# Designing a Nanobody Against a Mesorhizobium Transcription-Repair-Coupling Factor Domain

The target is the transcription-repair-coupling factor C-terminal domain-containing protein from unclassified *Mesorhizobium*.

Target sequence: MLTAAARFHELGLDEHMKERGDDRSISEPAINLEFSGAFPSDYVPDATVRLNLYSRLQRFERAAEIDAFADELEDRFGAPPPETIMLIELARLKQAAAGAGIVRIGAGPAAIAIELAKLDSKLLARLQKHPDCSPREDRVIFKIATTPGPGRLRAARKLVDLCRAATT

Starting binder, a nanobody numbered sequentially from 1: EVQLQASGGGLVQPGGSLRLSCAASGITISSYYMSWYRQAPGKQREVVATISRRGKTRYQDSVEGRFTISRDMAKNTVYLQMNSLKPEDTAVYFCNAYDLRGGSEEYWGQGTQVTVSS

Computed backbone of the complex, before any changes:
């Protein structure tokens, strides 16, 4: 039987195996998909403004805050480029994960791992219907091949939504 | 079923103009970021123009001032007016719809060929 560490390595999740003991938080889920987005300088030219925008985006906890922020960006800078859309979508993923009781999401080339604060029997039964699902007491590993970028984000979001449906 | 039907491509001389159309069904275009992408032979697909849900636009530097993205809500159609066309604009052009919310849905239309040659 493979240990969790060996299993993560086999599935290409090595960078997501850091210890997460007391740092687990429903309000601040840790999301690492091995990619990120940006406010490019040709969209937001002032570096100080970019730093402020990153700081604000990191702190949002509700969908309405992210929606208002996206509207603000459009008003100030025009339609966002793909990199900025990715930043906004990552913030939405973080917010959705918090609402689903998820404390960590990690993704690599072969799998997405979701750590839940609580994995009750109803949620477990639903998740076990999903292909290539490997549930544990507080973790679920989904064997899904992805590359960094929008496809991985979409895959992660669908799995978060699956978890979220059980808690509402 | 969502469909994005791109049309209006063709062969045109340098300096000429074309208007591309993307008729959408199964979605309401005002609920999506609508974009035109292009792909030249041997190159990666790249975004050319985007119109946001609120009507704000953005253009790739190489086409700004020459191309205009617009939409007609009554016809549920997005347009790309291409003026002052250059040989380097030769590509297959694709319509794209992206929902920043909900399930993060993305839809692609069939490509329409634009060829600029003398």
């Amino acid at each position: 039987m493979l240990t969790a560490a060996a299993r993560f390595h086999e599935l290409g999740l090595d960078e997501h195996m850091k210890e997460r003991g007391d740092d687990r938080s429903i309000s601040e889920p840790a999301i690492n998909l091995e990619f990120s987005g940006a406010f490019p300088s040709d969209y937001v030219p002032d570096a100080t403004v970019r730093l402020n925008l990153y700081s604000r985006l990191q702190r949002f906890e509700r969908a309405a805050e992210i929606d208002a922020f996206a509207d603000e960006l459009e008003d100030r800078f025009g339609a966002p480029p793909p990199e900025t859309i990715m930043l906004i979508e990552l913030a939405r993923l973080k917010q959705a994960a918090a609402g689903a009781g998820i404390v960590r999401i990690g993704a690599g080339p072969a799998a997405i791992a979701i750590e839940l604060a609580k994995l009750d029997s109803k949620l477990l039964a639903r998740l076990q219907k999903h292909p290539d699902c490997s549930p544990r007491e507080d973790r679920v590993i989904f064997k899904i091949a992805t590359t960094p970028g929008p496809g991985r984000l979409r895959a992660a979001r669908k799995l978060v939504d699956l978890c979220r449906a059980a808690t509402t | 079923e969502v469909q994005l039907q791109a049309s209006g491509g063709g062969l045109v001389q340098p300096g000429g103009s074309l208007r591309l159309s993307c008729a959408a069904s199964g979605i309401t275009i005002s609920s999506y970021y609508m974009s035109w992408y292009r792909q030249a032979p041997g190159k990666q697909r790249e975004v050319v123009a985007t119109i946001s849900r609120r009507g704000k636009t953005r253009y790739q530097d190489s086409v700004e001032g020459r191309f205009t993205i617009s939409r007609d809500m009554a016809k549920n159609t997005v347009y790309l007016q291409m003026n002052s066309l250059k040989p380097e604009d030769t590509a297959v052009y694709f319509c794209n719809a992206y929902d920043l919310r909900g399930g993060s849905e993305e839809y692609w239309g069939q490509g329409t060929q634009v060829t600029v040659s003398s």

Every structure and every effect described below is computed by a structure prediction model, and none has been confirmed by experiment.

## 1. R54→Y with L100→D

Predicted binding verdict, R54→Y and L100→D in the binder: worsened. In the starting design, R54 in CDR2 forms a salt bridge with target D75 and hydrogen-bonds to the backbone of target D71. L100 in CDR3 packs on target I85, I88 and E89, while its backbone hydrogen-bonds to target R92. The mutant is not placed reliably, so its new contacts cannot be read. Tyrosine has no positive charge to offer D75, which may contribute, but the two mutations are not separated here. The starting design remains the running best.

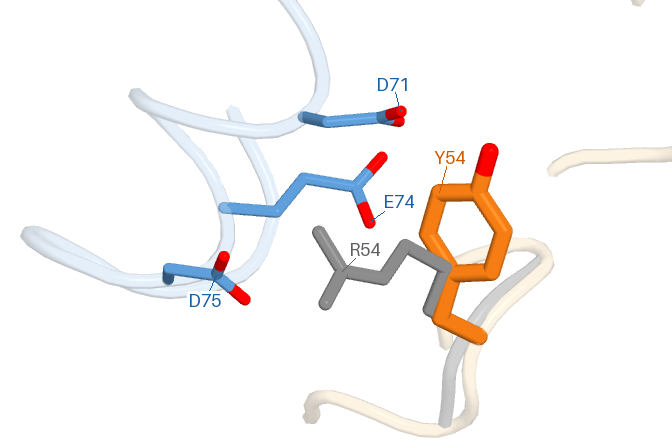
Close-up of R54→Y laid onto the earlier design's pose, with the old side chain gray, the new one orange and target residues D71, E74 and D75 blue. In every panel, a dashed line is a polar contact in that particular model; some don't hold up in repeat predictions, and the text doesn't count them.

## 2. L100→K

The predicted effect of L100→K on binding is detrimental. This mutation stands alone, so the result belongs to position 100. The leucine it replaces sits in CDR3 against target I85, I88 and E89, and its backbone bonds to target R92. The model offers no trustworthy placement for the lysine. A likely reason is charge: lysine brings a second positive group close to R92. The running best is unchanged, and L100 stays.

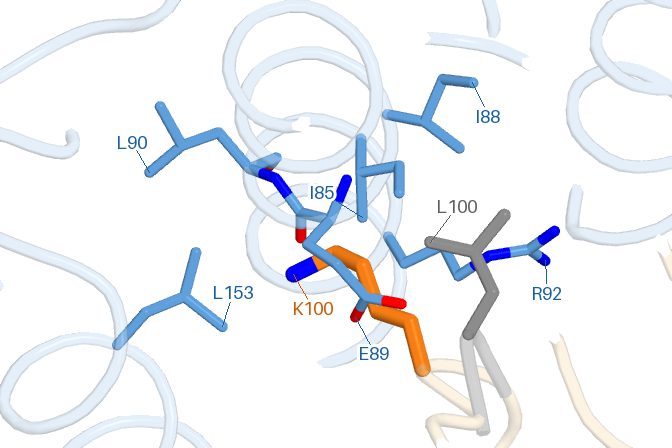
Close-up of L100→K laid onto the earlier design's pose, with target residues I85, I88, E89, L90, R92 and L153.

## 3. S52→R, T57→V and R58→V

Due to S52→R, T57→V and R58→V, the interaction is predicted to be undermined. All three positions are in CDR2. S52 hydrogen-bonds to target E74, and T57 only grazes target G78 and A79. R58 does more, with a salt bridge to target D42 and packing on Y43, A79 and P81. The mutant's own contacts are too uncertain to describe. Valine is uncharged and cannot replace the salt bridge to D42, which is one plausible cost among three simultaneous mutations. None is carried forward.

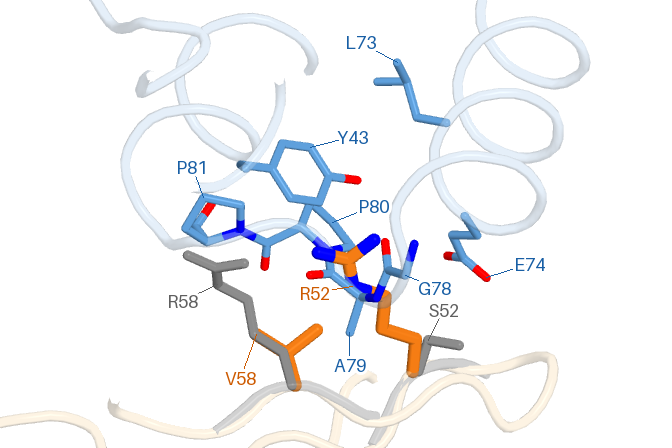
Close-up of S52→R and R58→V laid onto the earlier design's pose, with target residues Y43, L73, E74, G78, A79, P80 and P81.

## 4. R58→Y with L100→G

Judged against the running best, R58→Y with L100→G is predicted to confer diminished binding to the target. R58 in CDR2 is again the residue paired with target D42 and lying on Y43, A79 and P81. L100 in CDR3 again covers target I85, I88 and E89. No dependable pose shows what replaces these contacts. Glycine has no side chain with which to cover that patch, and this may be part of the loss, though the share of each mutation is unknown. Both positions revert.

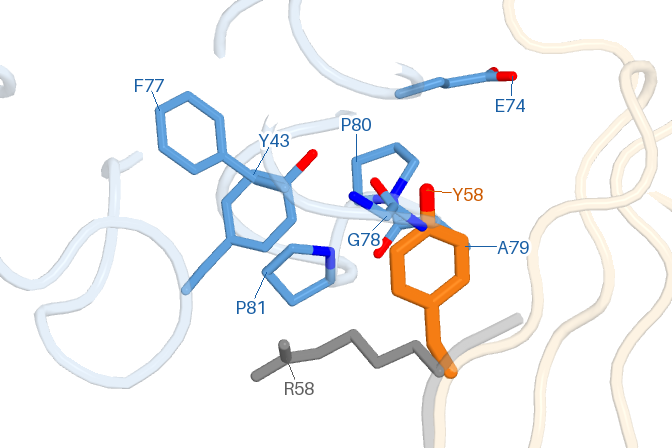
Close-up of R58→Y laid onto the earlier design's pose, with target residues Y43, E74, F77, G78, A79, P80 and P81.

## 5. S52→R with S104→R

Predicted binding verdict, S52→R and S104→R in the binder: worsened. S52 in CDR2 hydrogen-bonds to target E74. S104 in CDR3 hydrogen-bonds to target E89 and packs on target R154. The model cannot settle on a pose for the double mutant. An arginine at 104 would put positive charge beside the positive R154, a plausible source of repulsion, but the pair does not show which mutation matters more. The running best keeps both serines.

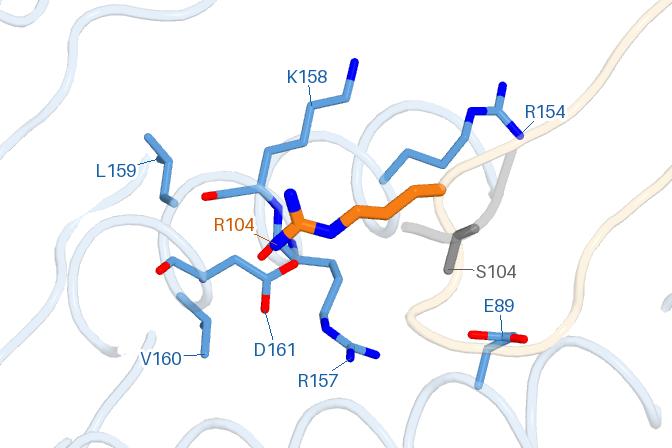
Close-up of S104→R laid onto the earlier design's pose, with target residues E89, R154, R157, K158, L159, V160 and D161.

## 6. K56→N, R58→Y and S104→T

The predicted effect of K56→N, R58→Y and S104→T on binding is detrimental. K56 in CDR2 packs on target E74 and G78, and its neighbour R58 holds target D42 through a salt bridge. S104 in CDR3 hydrogen-bonds to E89 on the target and touches R154. The replacement contacts remain unresolved. Together the two CDR2 mutations remove two positive charges near an acidic part of the target, which may weaken attraction. The triple change cannot be divided further, and none of it is kept.

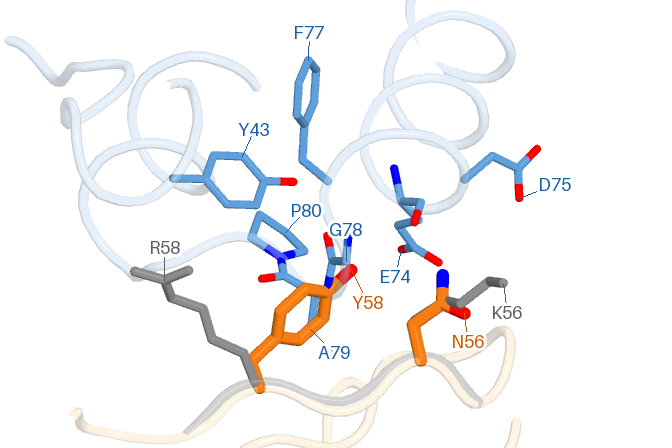
Close-up of R58→Y and K56→N laid onto the earlier design's pose, with target residues Y43, E74, D75, F77, G78, A79 and P80.

## 7. R54→Q, R101→K and G102→L

Due to R54→Q, R101→K and G102→L, the interaction is predicted to be undermined. R54 in CDR2 contacts target D71 and pairs with D75. R101 in CDR3 forms a salt bridge with target D67 while sitting near the like-charged R92. G102, also in CDR3, lies lightly against target R157. The mutant's interface is not predicted with confidence. Glutamine is polar but uncharged, so it could not keep the salt bridge to D75; whether that dominates is unclear. The starting design is still the running best.

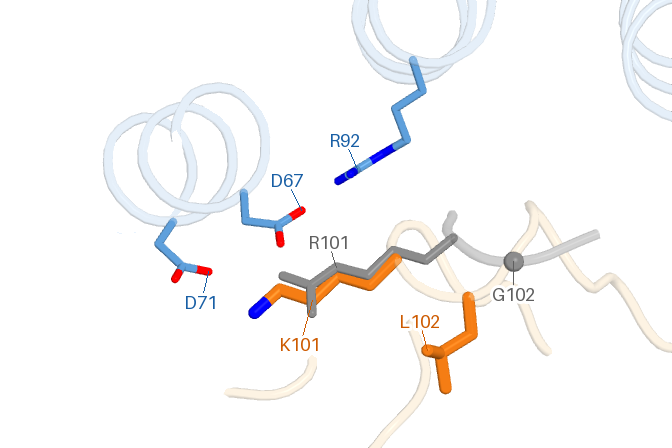
Close-up of R101→K and G102→L, with target residues D67, D71 and R92.

## 8. Y98→M, L100→D and R101→K

Judged against the running best, Y98→M, L100→D and R101→K together are predicted to confer greatly improved binding to the target. All three are in CDR3. Y98 packs on target I85, whereas M98 reaches I85, M86 and P150. D100 gives up the leucine's packing but keeps the backbone hydrogen bond to target R92. K101 retains the salt bridge to target D67 and adds a backbone hydrogen bond to E89.

Elsewhere, the backbones of G102 and S104 also gain hydrogen bonds to E89. In exchange, S52 loses its packing on E74, and E106 loses its salt bridge to R154. Methionine's greasy side chain plausibly suits the nonpolar patch around position 98, but no single mutation can claim the gain. All three are carried forward in the new running best.

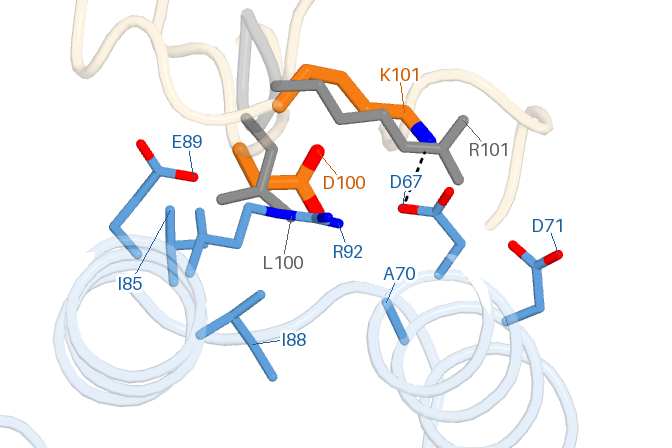
Close-up of L100→D and R101→K, with target residues D67, A70, D71, I85, I88, E89 and R92.

## 9. R54→N with S104→G

Predicted binding verdict, R54→N and S104→G in the binder: improved. In CDR2, R54 had salt bridges with target D71 and D75; N54 replaces them with a hydrogen bond to E74. In CDR3, S104 bonded to target E89 through both backbone and side chain and packed on L153 and R154. G104 keeps the backbone bond to E89 and gains another to R154.

The lost salt bridges make this gain hard to read from contacts alone. Glycine's small size may help the backbone come close to the target, but the two mutations are not tested apart. Both join the running best.

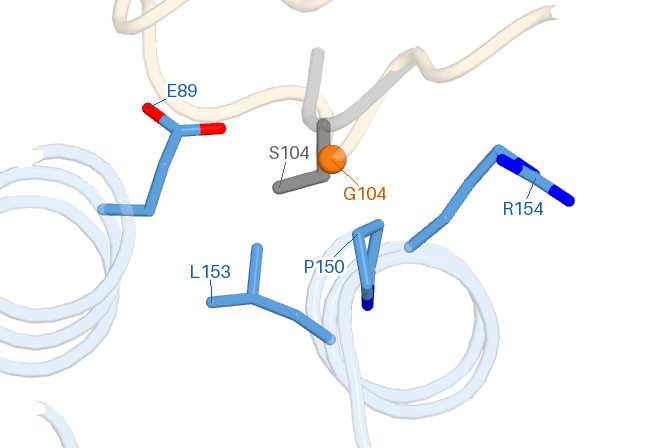
Close-up of S104→G, with target residues E89, P150, L153 and R154.

## 10. Y33→M

The predicted effect of Y33→M on binding is strongly detrimental. Y33 in CDR1 hydrogen-bonds to target E74 and packs on target P80 and I85. With methionine, the model no longer gives a pose worth interpreting. Methionine is greasy and fairly large but not aromatic, so hydrophobic bulk alone seems a poor substitute for the tyrosine. Because this is a single mutation, the loss can be assigned to position 33. Y33 stays in the running best.

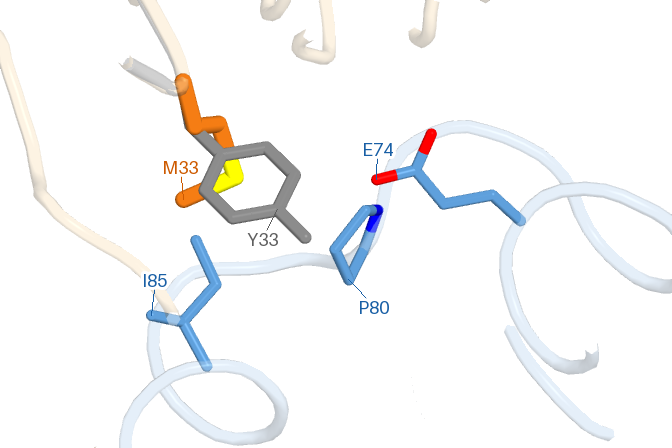
Close-up of Y33→M laid onto the earlier design's pose, with target residues E74, P80 and I85.

## 11. Y33→N

Due to Y33→N, the interaction is predicted to be severely undermined. The tyrosine's partners are the same: a hydrogen bond to target E74 and packing on P80 and I85. Where the asparagine would sit is not predicted reliably. Asparagine is polar but small and has no ring, so it probably cannot cover the proline and isoleucine as tyrosine does. The running best again keeps Y33.

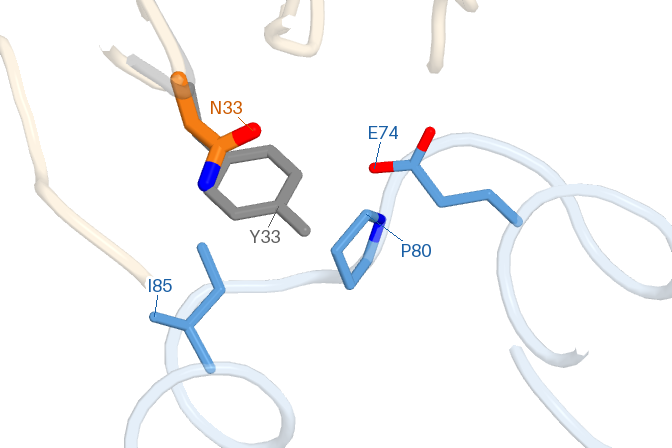
Close-up of Y33→N, with target residues E74, P80 and I85.

## 12. Y33→L with R53→K

Judged against the running best, Y33→L with R53→K is predicted to confer greatly diminished binding to the target. Y33 in CDR1 contacts target E74, P80 and I85, while R53 in CDR2 forms a salt bridge with target E74. The contacts of the double mutant are left undetermined. Lysine preserves the positive charge at 53, so the missing aromatic ring at 33 is the likelier problem, although the pair does not prove it. Neither mutation is carried forward.

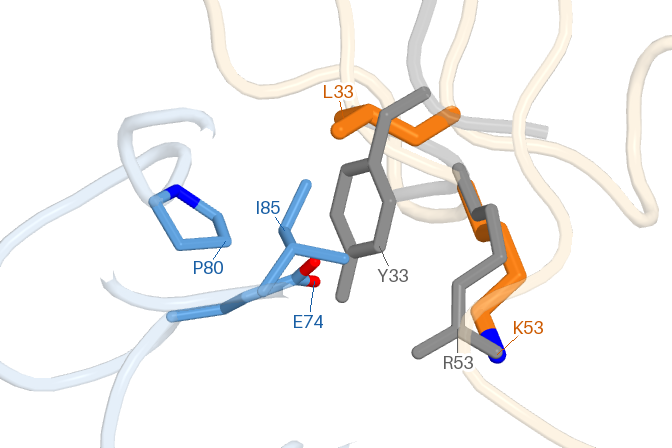
Close-up of Y33→L and R53→K, with target residues E74, P80 and I85.

## 13. G102→R

Predicted binding verdict, G102→R in the binder: greatly worsened. G102 in CDR3 has no side chain, and its backbone hydrogen-bonds to target E89 and R157. The arginine variant has no credible predicted placement. A long side chain may not fit where the backbone lies this close to the target, and its positive charge would also be near R157. The running best retains G102.

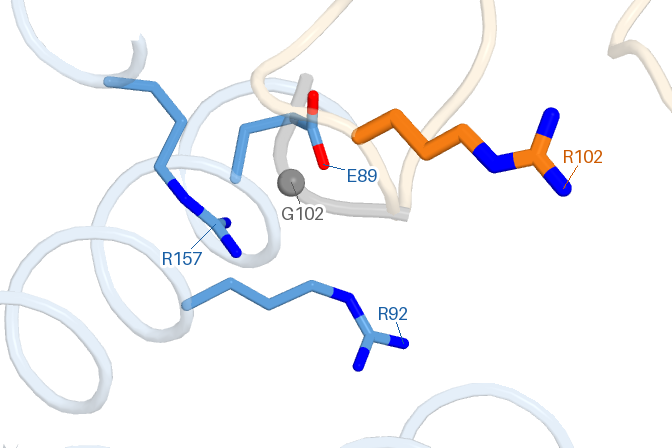
Close-up of G102→R laid onto the earlier design's pose, with target residues E89, R92 and R157.

## 14. Y33→D, G102→R and G104→R

The predicted effect of Y33→D, G102→R and G104→R on binding is strongly detrimental. Y33 in CDR1 supplies an aromatic contact to target P80 and I85 and a hydrogen bond to E74. In CDR3, the backbones of G102 and G104 both bond to target E89, with further bonds to R157 and R154 respectively. The triple mutant's pose is too doubtful to interpret. Aspartate at 33 would bring negative charge towards the negative E74, a likely penalty, but the three effects are entangled. All three positions revert.

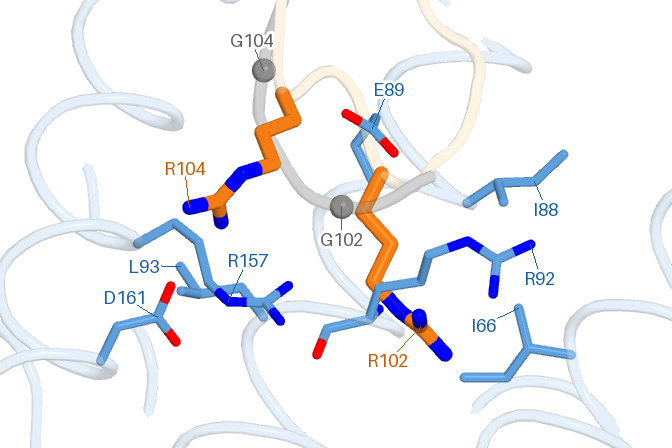
Close-up of G102→R and G104→R laid onto the earlier design's pose, with target residues I66, I88, E89, R92, L93, R157 and D161.

## 15. D99→N with E105→D

Due to D99→N and E105→D, the interaction is predicted to be essentially undisturbed. Both positions are in CDR3. D99 sits near the like-charged target E89, and N99 touches I85 and E89 only lightly. E105 and its replacement D105 both make slight contact with target E89 and R154. Removing a negative charge beside E89 might be expected to help, but no clear gain appears, perhaps because these contacts are peripheral. The running best stays as it is, with D99 and E105.

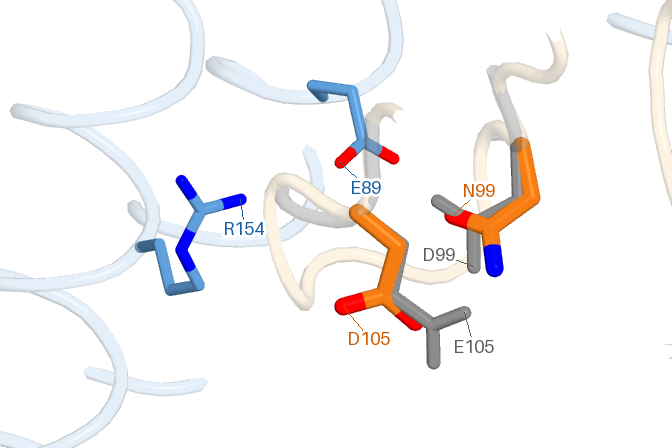
Close-up of D99→N and E105→D, with target residues E89 and R154.

## 16. G103→R

Judged against the running best, G103→R is predicted to confer improved binding to the target. G103 in CDR3 makes only light contact with target E89, L153, R154 and R157. R103 lies near R157, a pairing of like charges that does not explain a gain.

The favorable changes are in CDR2, where R53 adds a salt bridge to target D71 and N54 adds a hydrogen bond to it. Y33 loses its hydrogen bond to E74 but keeps its packing, and M98 no longer packs on I85. The benefit may come from this wider rearrangement, though the contacts do not settle it. R103 is carried forward.

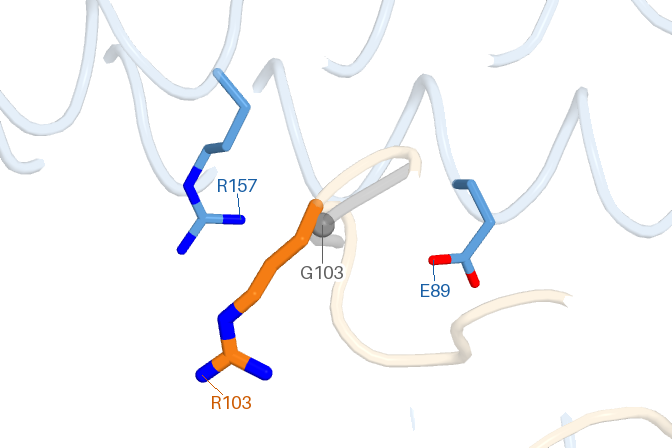
Close-up of G103→R, with target residues E89 and R157.

## 17. G102→E

Predicted binding verdict, G102→E in the binder: greatly worsened. The backbone of G102 in CDR3 still bonds to target E89 and R157. No firm pose emerges for the glutamate. Arginine at this position was also strongly unfavorable, so opposite charges share the same fate; the likelier common cause is the bulk of any long side chain here. G102 remains in the running best.

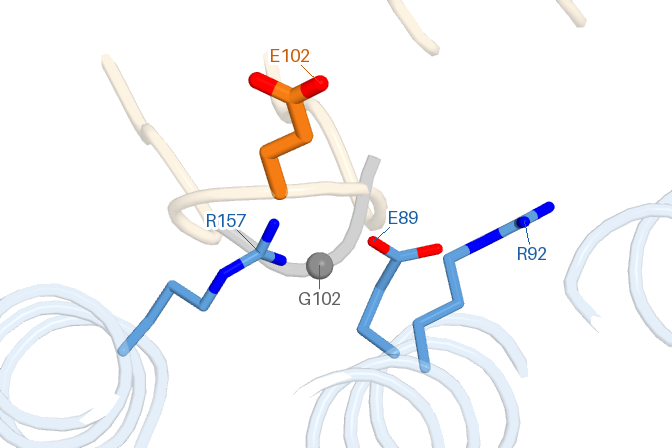
Close-up of G102→E laid onto the earlier design's pose, with target residues E89, R92 and R157.

## 18. Y33→L, R53→Y and T57→P

The predicted effect of Y33→L, R53→Y and T57→P on binding is strongly detrimental. Y33 in CDR1 packs on target P80 and I85. In CDR2, R53 forms salt bridges with target D71 and E74, and the backbone of T57 hydrogen-bonds with that of target A79. The mutant's arrangement cannot be read with any confidence. Tyrosine at 53 lacks the positive charge for those salt bridges, a plausible part of the loss, but the three mutations arrive together. None is kept.

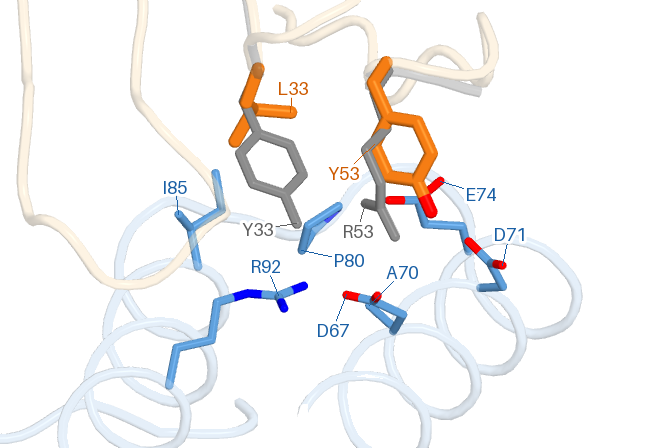
Close-up of R53→Y and Y33→L laid onto the earlier design's pose, with target residues D67, A70, D71, E74, P80, I85 and R92.

## The overall best design

The overall best is the G103→R mutant. Relative to the starting design it carries R54→N, Y98→M, L100→D, R101→K, G103→R and S104→G. Its binding is predicted to be far better than the start's, with a confidently modelled interface.

Final binder sequence: EVQLQASGGGLVQPGGSLRLSCAASGITISSYYMSWYRQAPGKQREVVATISRNGKTRYQDSVEGRFTISRDMAKNTVYLQMNSLKPEDTAVYFCNAMDDKGRGEEYWGQGTQVTVSS

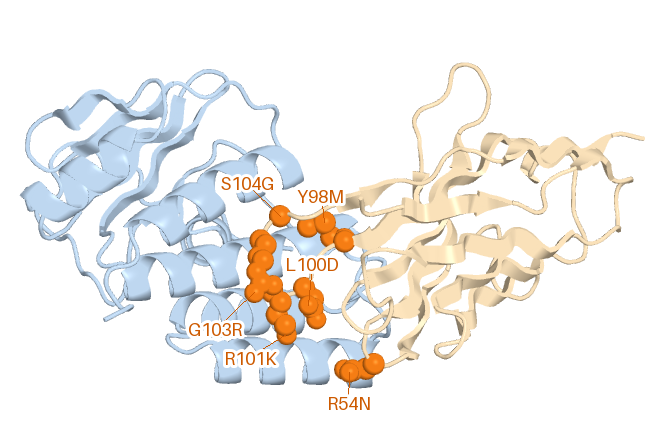
The whole final complex, with the target pale blue, the binder pale orange and the side chains that differ from the start shown as orange spheres.

## What this target wants from a binder

The predictions favor an aromatic residue at position 33, resting on target P80 and I85. Methionine and asparagine each fail there alone, and leucine and aspartate fail in combinations. The ring contact seems to matter more than the hydrogen bond to E74, which the final design lacks.

In CDR2, the target presents acidic residues: D42, D71, E74 and D75. The predictions favor positive charge at 53, 56 and 58, where R53, K56 and R58 all form salt bridges in the final design. Every replacement at these positions came alongside others, so their individual weight is uncertain. Small S52 is worth keeping, since arginine there appeared only in weaker combinations. Position 54 tolerates the loss of its charge: asparagine belongs to a winning pair, while tyrosine and glutamine appeared in losing sets.

In CDR3, the predictions favor a close backbone approach to target E89, R92 and R157. Position 102 should stay glycine, because arginine and glutamate are each strongly unfavorable alone. Glycine at 104 also looks suitable, with the caution that it was never tested by itself. Methionine at 98, aspartate at 100 and lysine at 101 work as a set. Lysine at 100 is unfavorable alone, and aspartate there also appeared in a losing pair, so its value may depend on its companions.

Arginine at 103 helps by itself, for reasons the contacts leave open. It does not license positive charge throughout the loop: arginine at 102 is harmful, and at 104 it appeared only in losing combinations. Positions 99 and 105 look permissive, at least for the conservative pair tried. Overall, the predictions favor an aromatic anchor in CDR1, positive charge in CDR2 and a slim CDR3 backbone close to the target, and they warn against bulk at position 102.